The starting design was an 80-residue minibinder with three helices, modelled against a diguanylate cyclase (GGDEF)-like protein from Burkholderiales. Its first two helices lay across a largely helical region near the target's N-terminus. All structures and binding outcomes described here were computed, not measured.

The target sequence was: MLSDVHPANEPQSEPAFDALARLSALALSASAHQPPAAQAQAQRDLQTLEQALQESERRGQRLQTLALSDALTGLSNRVHFERALTAELGHAMRMDHPFTLLLLDLDGFKAINDGFGHAAGDEVLREVSQRITQQMRLGDVLARLGGDEFGIVMRDGSDDAAKALARRIVKAVSQPITLGSGDEVGVGVSIGLAAYANHITSVRTLMGHADQALYQAKKQNERRWKMFVGMRA

The starting binder sequence was: SIPGMSPEEFLVIVEYFYRFVRGLEPTPPVERAAEGISRLFLSLAEFMLRRPGLTERERRSLERAIRLLEDVLREIERRR

Predicted starting complex, target first:
Amino acid sequence: MLSDVHPANEPQSEPAFDALARLSALALSASAHQPPAAQAQAQRDLQTLEQALQESERRGQRLQTLALSDALTGLSNRVHFERALTAELGHAMRMDHPFTLLLLDLDGFKAINDGFGHAAGDEVLREVSQRITQQMRLGDVLARLGGDEFGIVMRDGSDDAAKALARRIVKAVSQPITLGSGDEVGVGVSIGLAAYANHITSVRTLMGHADQALYQAKKQNERRWKMFVGMRA
Amino acid sequence: SIPGMSPEEFLVIVEYFYRFVRGLEPTPPVERAAEGISRLFLSLAEFMLRRPGLTERERRSLERAIRLLEDVLREIERRR
């Protein structure tokens, strides 16, 4: 479970609680026509999964946050993202399925912190996180990697689909942000894209490709995104 | 089985399960429990595929759910 510093208006993970309840109900219902031993096993399996979640919470929200999610935005954190990327690369290598890595940096974020303070920067990160989430399909992974950096693992998409996602994100993030003070601020985003190719066997290589594309997007690309172009095997 | 659930609703639950399991630490008890639930949902998906009158969209939803569940099982096997 993820929580905010100021929970009075923080949405609980209501979709997550509802989804867990629906998952549990489905599993119990599916087991109802099986022998009693199989029904009991399904109940134990659900209890084990629920207890694993609860044990993480009992050890403290901070430990779970460090392991799974970014405390500020509620997105996946860097550790979870790297595990997800590693798993997706492994899956792509086995199944020959496409995926695309996107790395994102906010443009002008330091100026927000310097000019309006770190609380304003935190508001910007939360708002940007929500806007990016709204552009994504269920099943894609979005993470905050630290500071003003974000990562996306986009499954089952063409290069054109990944470019379209990048365009939507640039447009959404570029809209003005109204702080709690009433001030309006703006940030941009630069995006580097790297598509999986079958000669790529390490996360480090794919990350390096996306980093290179991101660097080029920051330097010379008015559309604020760039897809890595290299030798294809 | 679950007579009122659509294949699309089933897929939503399977997609949540997929993310939920991948977000947990992969200890042996967690992996055994995830395996158990995955096999249960696979059995349900196969039963639903045998129902008469499935639309093409419904069939695609069930097939995607099966692929996600099989991916959970393959990841567990890979770590052993």

On the binder's first helix, F10, I13, Y16, F17 and F20 covered a nonpolar surface formed by target A19, L20, L23, L26, L49 and L53. On the second, A33 and I37 sat against the target stretch from D45 to L49, while L40, F41 and L44 met the stretch from L23 to S31. The third helix contributed a salt bridge from D71 to target R94. Each mutant was made from, and compared with, the best design at that point, called the parent.

The first mutant combined L40F, F41N and R78K. Binder L40 had rested on target A27, A30 and S31, and F41 on L23, L26 and A27, whereas R78 had no stable contact. Predicted affinity was lower. F40 reached target A27, A30, Q34 and A42, but N41 only grazed L26. Binder I13 also lost target L26, although I37 gained A42 and F47 gained H33. Exchanging an aromatic ring for a small amide on a leucine-rich surface was a plausible cause, though it was not tested alone.

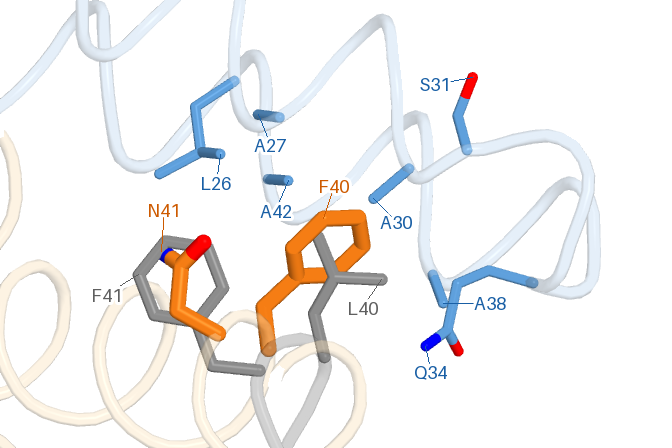
L40F and F41N are shown near target L26, A27, A30, Q34 and A42, with old side chains gray, new ones orange and target residues blue. In every panel, a dashed line is a polar contact in that particular model; the description keeps to bonds found in a majority of the models.

A33D was paired with R64P. Binder A33 had nestled against target D45, T48 and L49, and R64 had only brushed D156. This mutant had far lower predicted affinity and could not be placed reliably on the target. An aspartate would probably be crowded at position 33 and repelled by target D45, while proline might separately have disrupted the third helix.

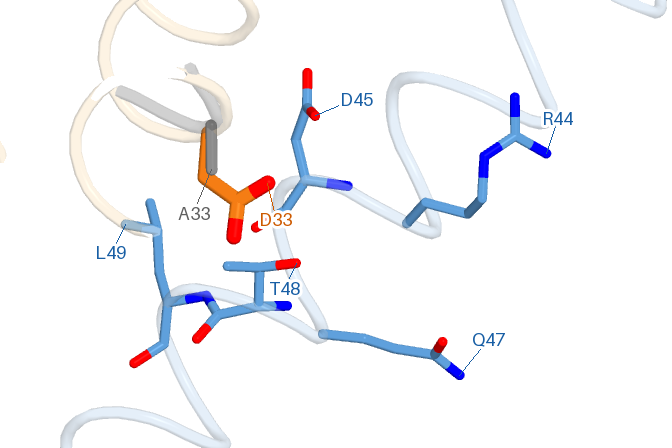
A33D is superimposed on the parent's pose beside target D45, T48 and L49.

S43R and L44F altered neighbours on the second helix, where S43 had no regular partner and L44 touched target L26. Predicted affinity was essentially unchanged, and the parent was kept. F44 contacted target L26 and A30, and R43 made slight contact with Q34. This part of the interface appeared to have room for larger side chains without rewarding them.

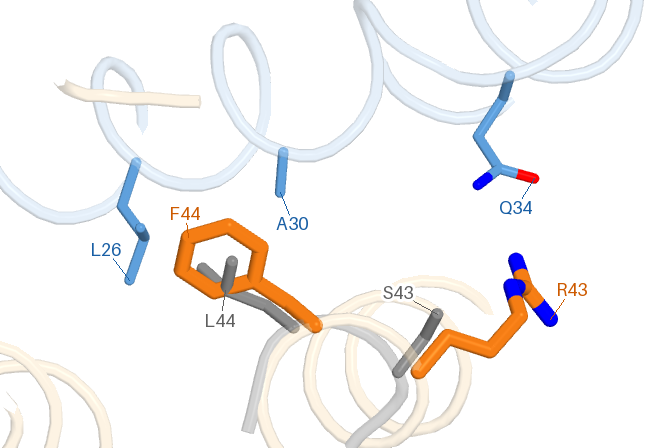
S43R and L44F are shown with target L26, A30 and Q34.

Another mutant carried S1V, F41R and R74S. In the parent, S1 formed a backbone hydrogen bond to target H33, F41 covered L23, L26 and A27, and R74 had no lasting contact. The result was a much lower predicted affinity, with no dependable binding arrangement. Burying a charge among target leucines seemed the likeliest problem. Together with the F41N mutant, this suggested that position 41 needed a nonpolar side chain, although both mutants carried other replacements.

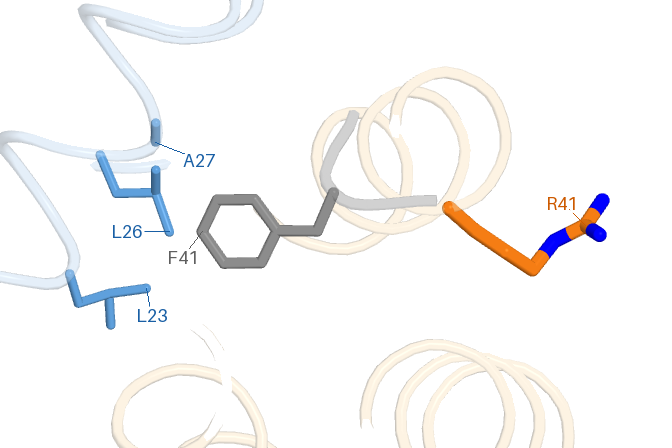
F41R is overlaid on the parent's pose against target L23, L26 and A27.

E15F and A33R changed a glutamate with no steady partner and the alanine facing target D45, T48 and L49. Predicted affinity fell far below the parent's, and the binder's placement became uncertain. Arginine could in principle have paired with target D45, so the result hinted that space mattered more than charge at position 33, though E15F may have contributed.

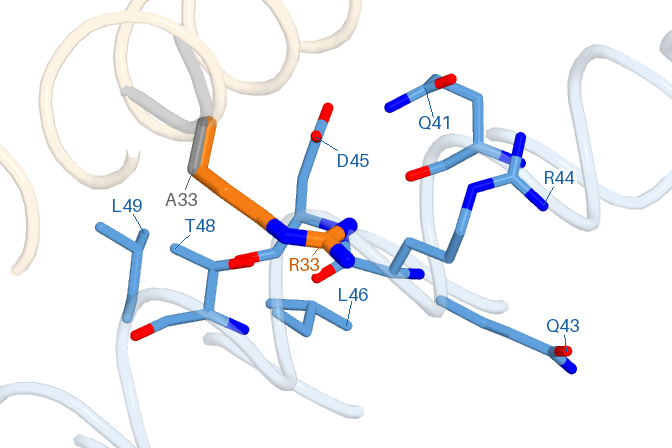
A33R is placed in the parent's pose among target Q41, D45, T48 and L49.

L40F, L44R and E75A were introduced together. Binder L40 had contacted target A27, A30 and S31, L44 had lain on L26, and E75 had skimmed R94. The combination was much lower in predicted affinity and yielded no trustworthy complex. L40F had been compatible with a defined pose in the first mutant, so enlarging two side chains a helical turn apart may have been the difficulty, but no single replacement could be blamed.

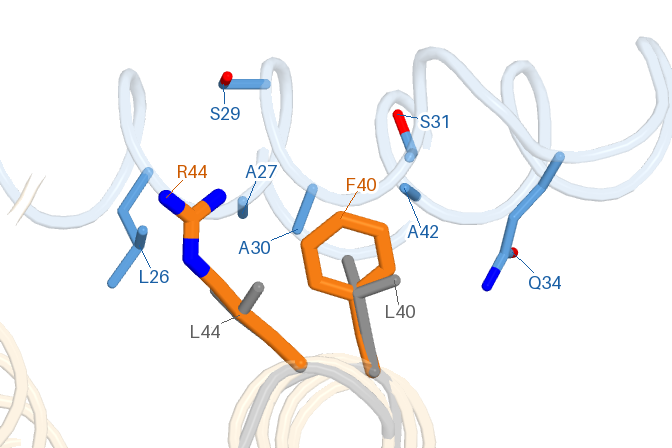
L40F and L44R are superimposed on the parent's pose near target L26, A27, S29, A30 and S31.

P3E and M5Y lay in the binder's N-terminal loop, where P3 made no consistent contact and M5 leaned on target L26. Predicted affinity was higher, and the mutant became the parent with both replacements. Y5 still contacted L26, while E3 found no stable partner. A broad, rigid ring may have covered the leucine better than flexible methionine did, but a change in the loop on losing proline could not be excluded.

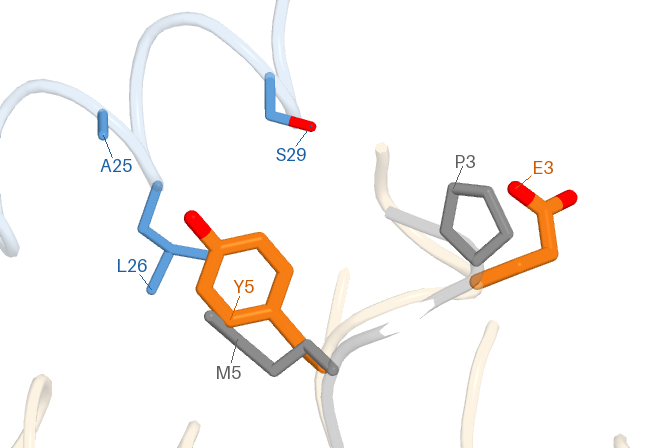
P3E and M5Y are shown alongside target A25, L26 and S29.

In the same loop, I2V shortened a residue that touched target S29 and A30 and made a backbone hydrogen bond to S29. There was little change in predicted affinity, and I2 was retained. V2 contacted target S29 and H33 without the hydrogen bond, suggesting that the loop could exchange one modest set of interactions for another.

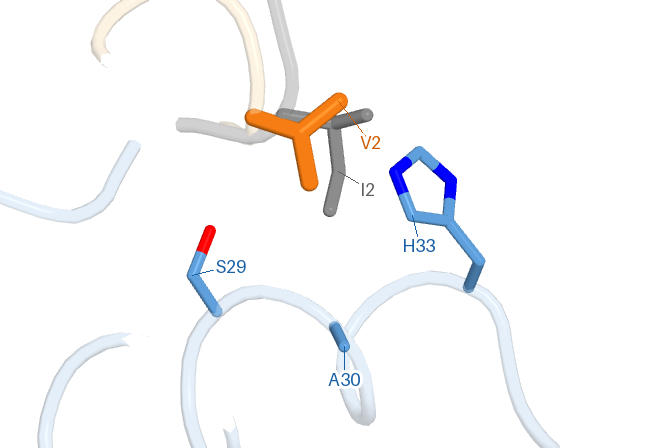
I2V is shown with target S29, A30 and H33.

The next mutant combined I2R, L24F and A33I. Binder I2 had engaged target S29 and A30, L24 had rested on A52 and L53, and A33 on D45, T48 and L49. Predicted affinity was far lower, and no reliable pose emerged. Any of the three could have contributed, but the loss fitted a size limit at position 33 that applied even to a nonpolar side chain.

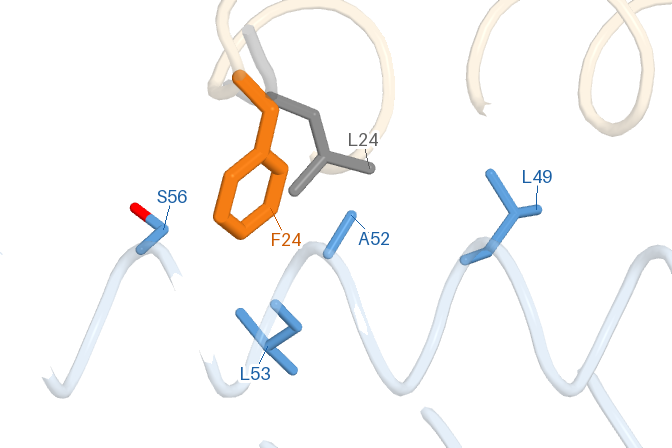
L24F is overlaid on the parent's pose near target L49, A52, L53 and S56.

R32D and A33K replaced an arginine that formed a salt bridge with target D45 and the adjacent alanine, which lay against D45, T48 and L49. Predicted affinity dropped steeply, leaving the binding geometry unresolved. D32 would have brought like charges together, and K33 probably lacked room. Acidic, basic and branched nonpolar replacements of A33 had now all accompanied large losses, though none had been made alone.

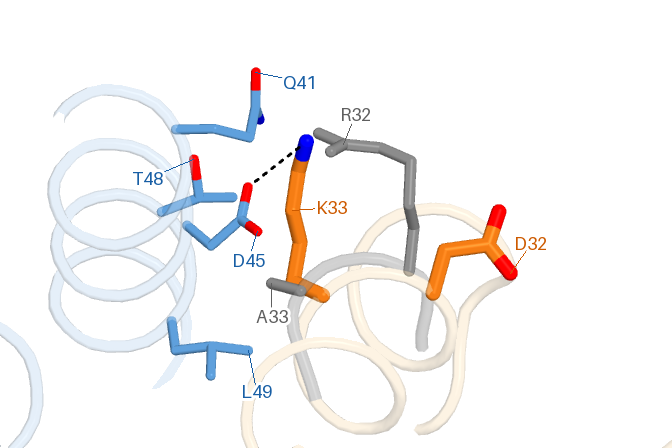
R32D and A33K are shown near target Q41, D45, T48 and L49.

S61E changed a third-helix serine that had no persistent contact with the target. Mutant and parent were similar in predicted affinity, so the replacement was not kept. E61 also lacked a partner, presumably leaving its charge too distant to matter.

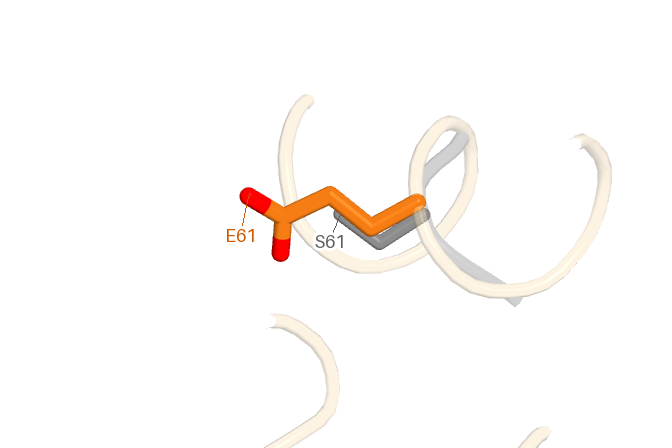
S61E is shown with no target residue near enough to be drawn.

L44R was then made alone, at a leucine that now touched target L26 and A30. Predicted affinity held about level, and the parent stayed. R44 kept the A30 contact and formed a hydrogen bond to target S29, which may have offset the loss of L26. Arginine here was therefore unlikely to explain by itself the large loss seen with L40F and E75A, although the parent had since changed.

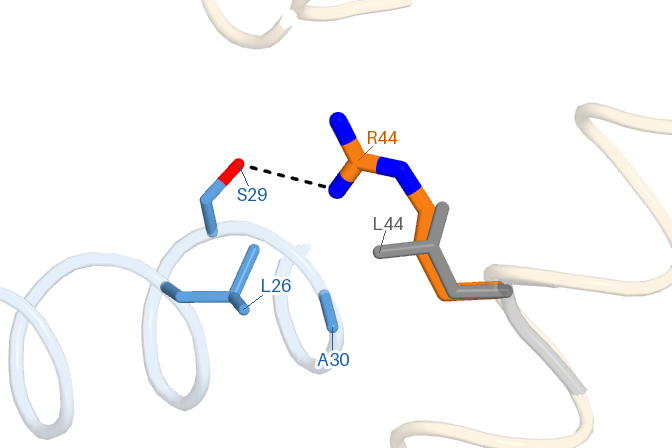
L44R is shown beside target L26, S29 and A30.

F20L reduced a first-helix side chain that had been lodged against target L20, L23, L49 and L53. This single replacement gave higher predicted affinity and was carried forward. The new leucine retained steady contact only with target L53, so the contacts did not explain the gain. Possibly a smaller side chain that was still nonpolar fitted between the target helices with less strain.

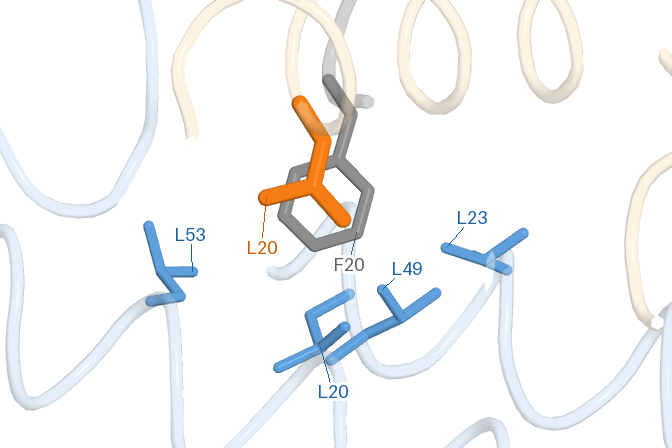
Binder F20L is shown among target L20, L23, L49 and L53.

R32K exchanged one basic residue for another at a position that, in this parent, only grazed target D45. No appreciable difference in predicted affinity followed, and R32 remained. K32 made faint contact with target Q41 and D45, consistent with a peripheral site where either positive side chain would serve.

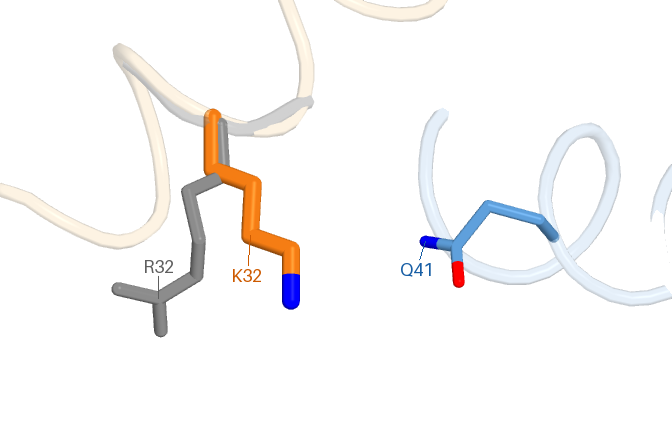
R32K is shown next to target Q41.

I2L, V12E and E25D came together. Binder I2 had made its backbone hydrogen bond to target S29 and touched A30, V12 had no stable contact, and E25 had brushed R59. Predicted affinity stayed much the same, and none of the three was adopted. E12 and D25 formed salt bridges with target R22 and R59, respectively, while L2 lost steady contact. The gains and the loss may have cancelled, or the bridges may have been worth little, as is common where water competes for charged groups.

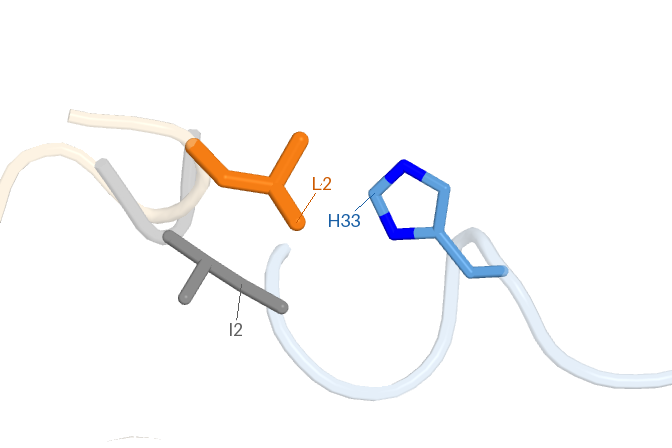
I2L is shown near target H33, with the parent superimposed on the mutant's pose.

E8R, Y16F and G36N spanned the first two helices. Binder E8 had no regular partner, Y16 lay on target A19, L20 and L23, and G36 only just reached D45. Predicted affinity rose, and all three replacements were kept. The binder shifted on the target, with F16 adding A16 to the tyrosine's contacts and N36 resting against D45 and hydrogen bonding to it. R8 made no stable contact. Elsewhere, binder E25 gained a salt bridge to target R59, and L24 lost L53. Removing a hydroxyl beside a nonpolar patch and giving D45 a hydrogen-bond donor were both plausible benefits, but their effects could not be separated.

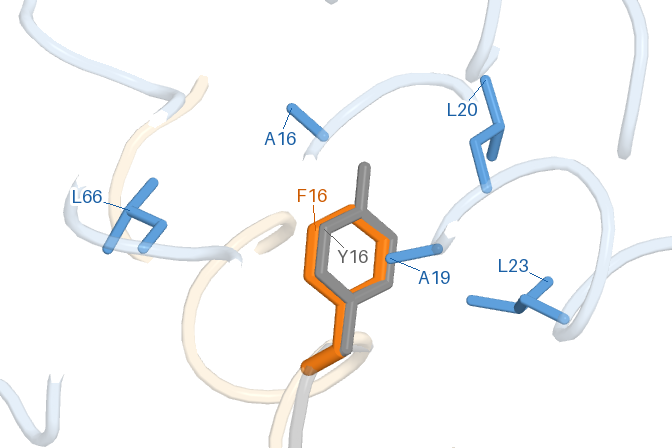
Y16F is shown with target A16, A19, L20, L23 and L66, with the parent overlaid on the mutant's pose.

This last mutant was the best design overall. It carried P3E, M5Y, E8R, Y16F, F20L and G36N, and had a confidently modelled interface and far higher predicted affinity than the starting design.

Its sequence was: SIEGYSPREFLVIVEFFYRLVRGLEPTPPVERAAENISRLFLSLAEFMLRRPGLTERERRSLERAIRLLEDVLREIERRR

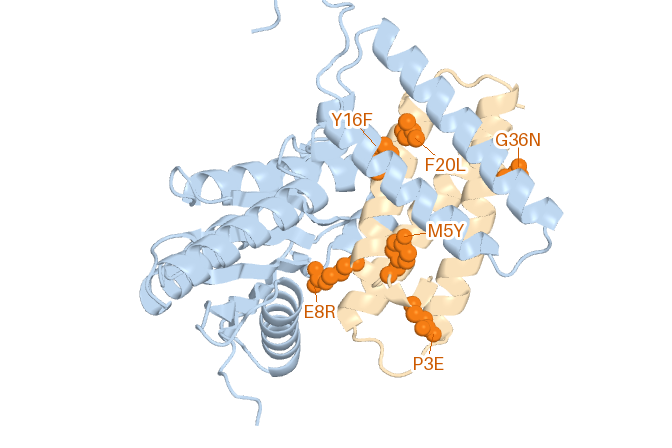
The whole final complex is shown with the target pale blue, the binder pale orange and side chains that differ from the start as orange spheres.

Taken together, the predictions favoured a nonpolar binder face over target L23 and L26, supplied by Y5, F10, I13, F16, F17, F41 and L44, with I37 and L40 extending it to target L46 and A30. They preferred leucine to phenylalanine at binder position 20, facing target L49 and L53, and supported keeping a small alanine at 33. Polar contacts bordered this face, from binder N36 to target D45, E25 to R59 and the backbone hydrogen bond of I2 to S29, although a mutant with added salt bridges brought no net gain. Binder positions 2, 43, 44 and 61 tolerated some variation, and 32 accepted lysine. On the evidence of combined replacements, the main changes to avoid were a larger side chain at 33, a polar or charged one at 41, and simultaneous enlargement of 40 and 44.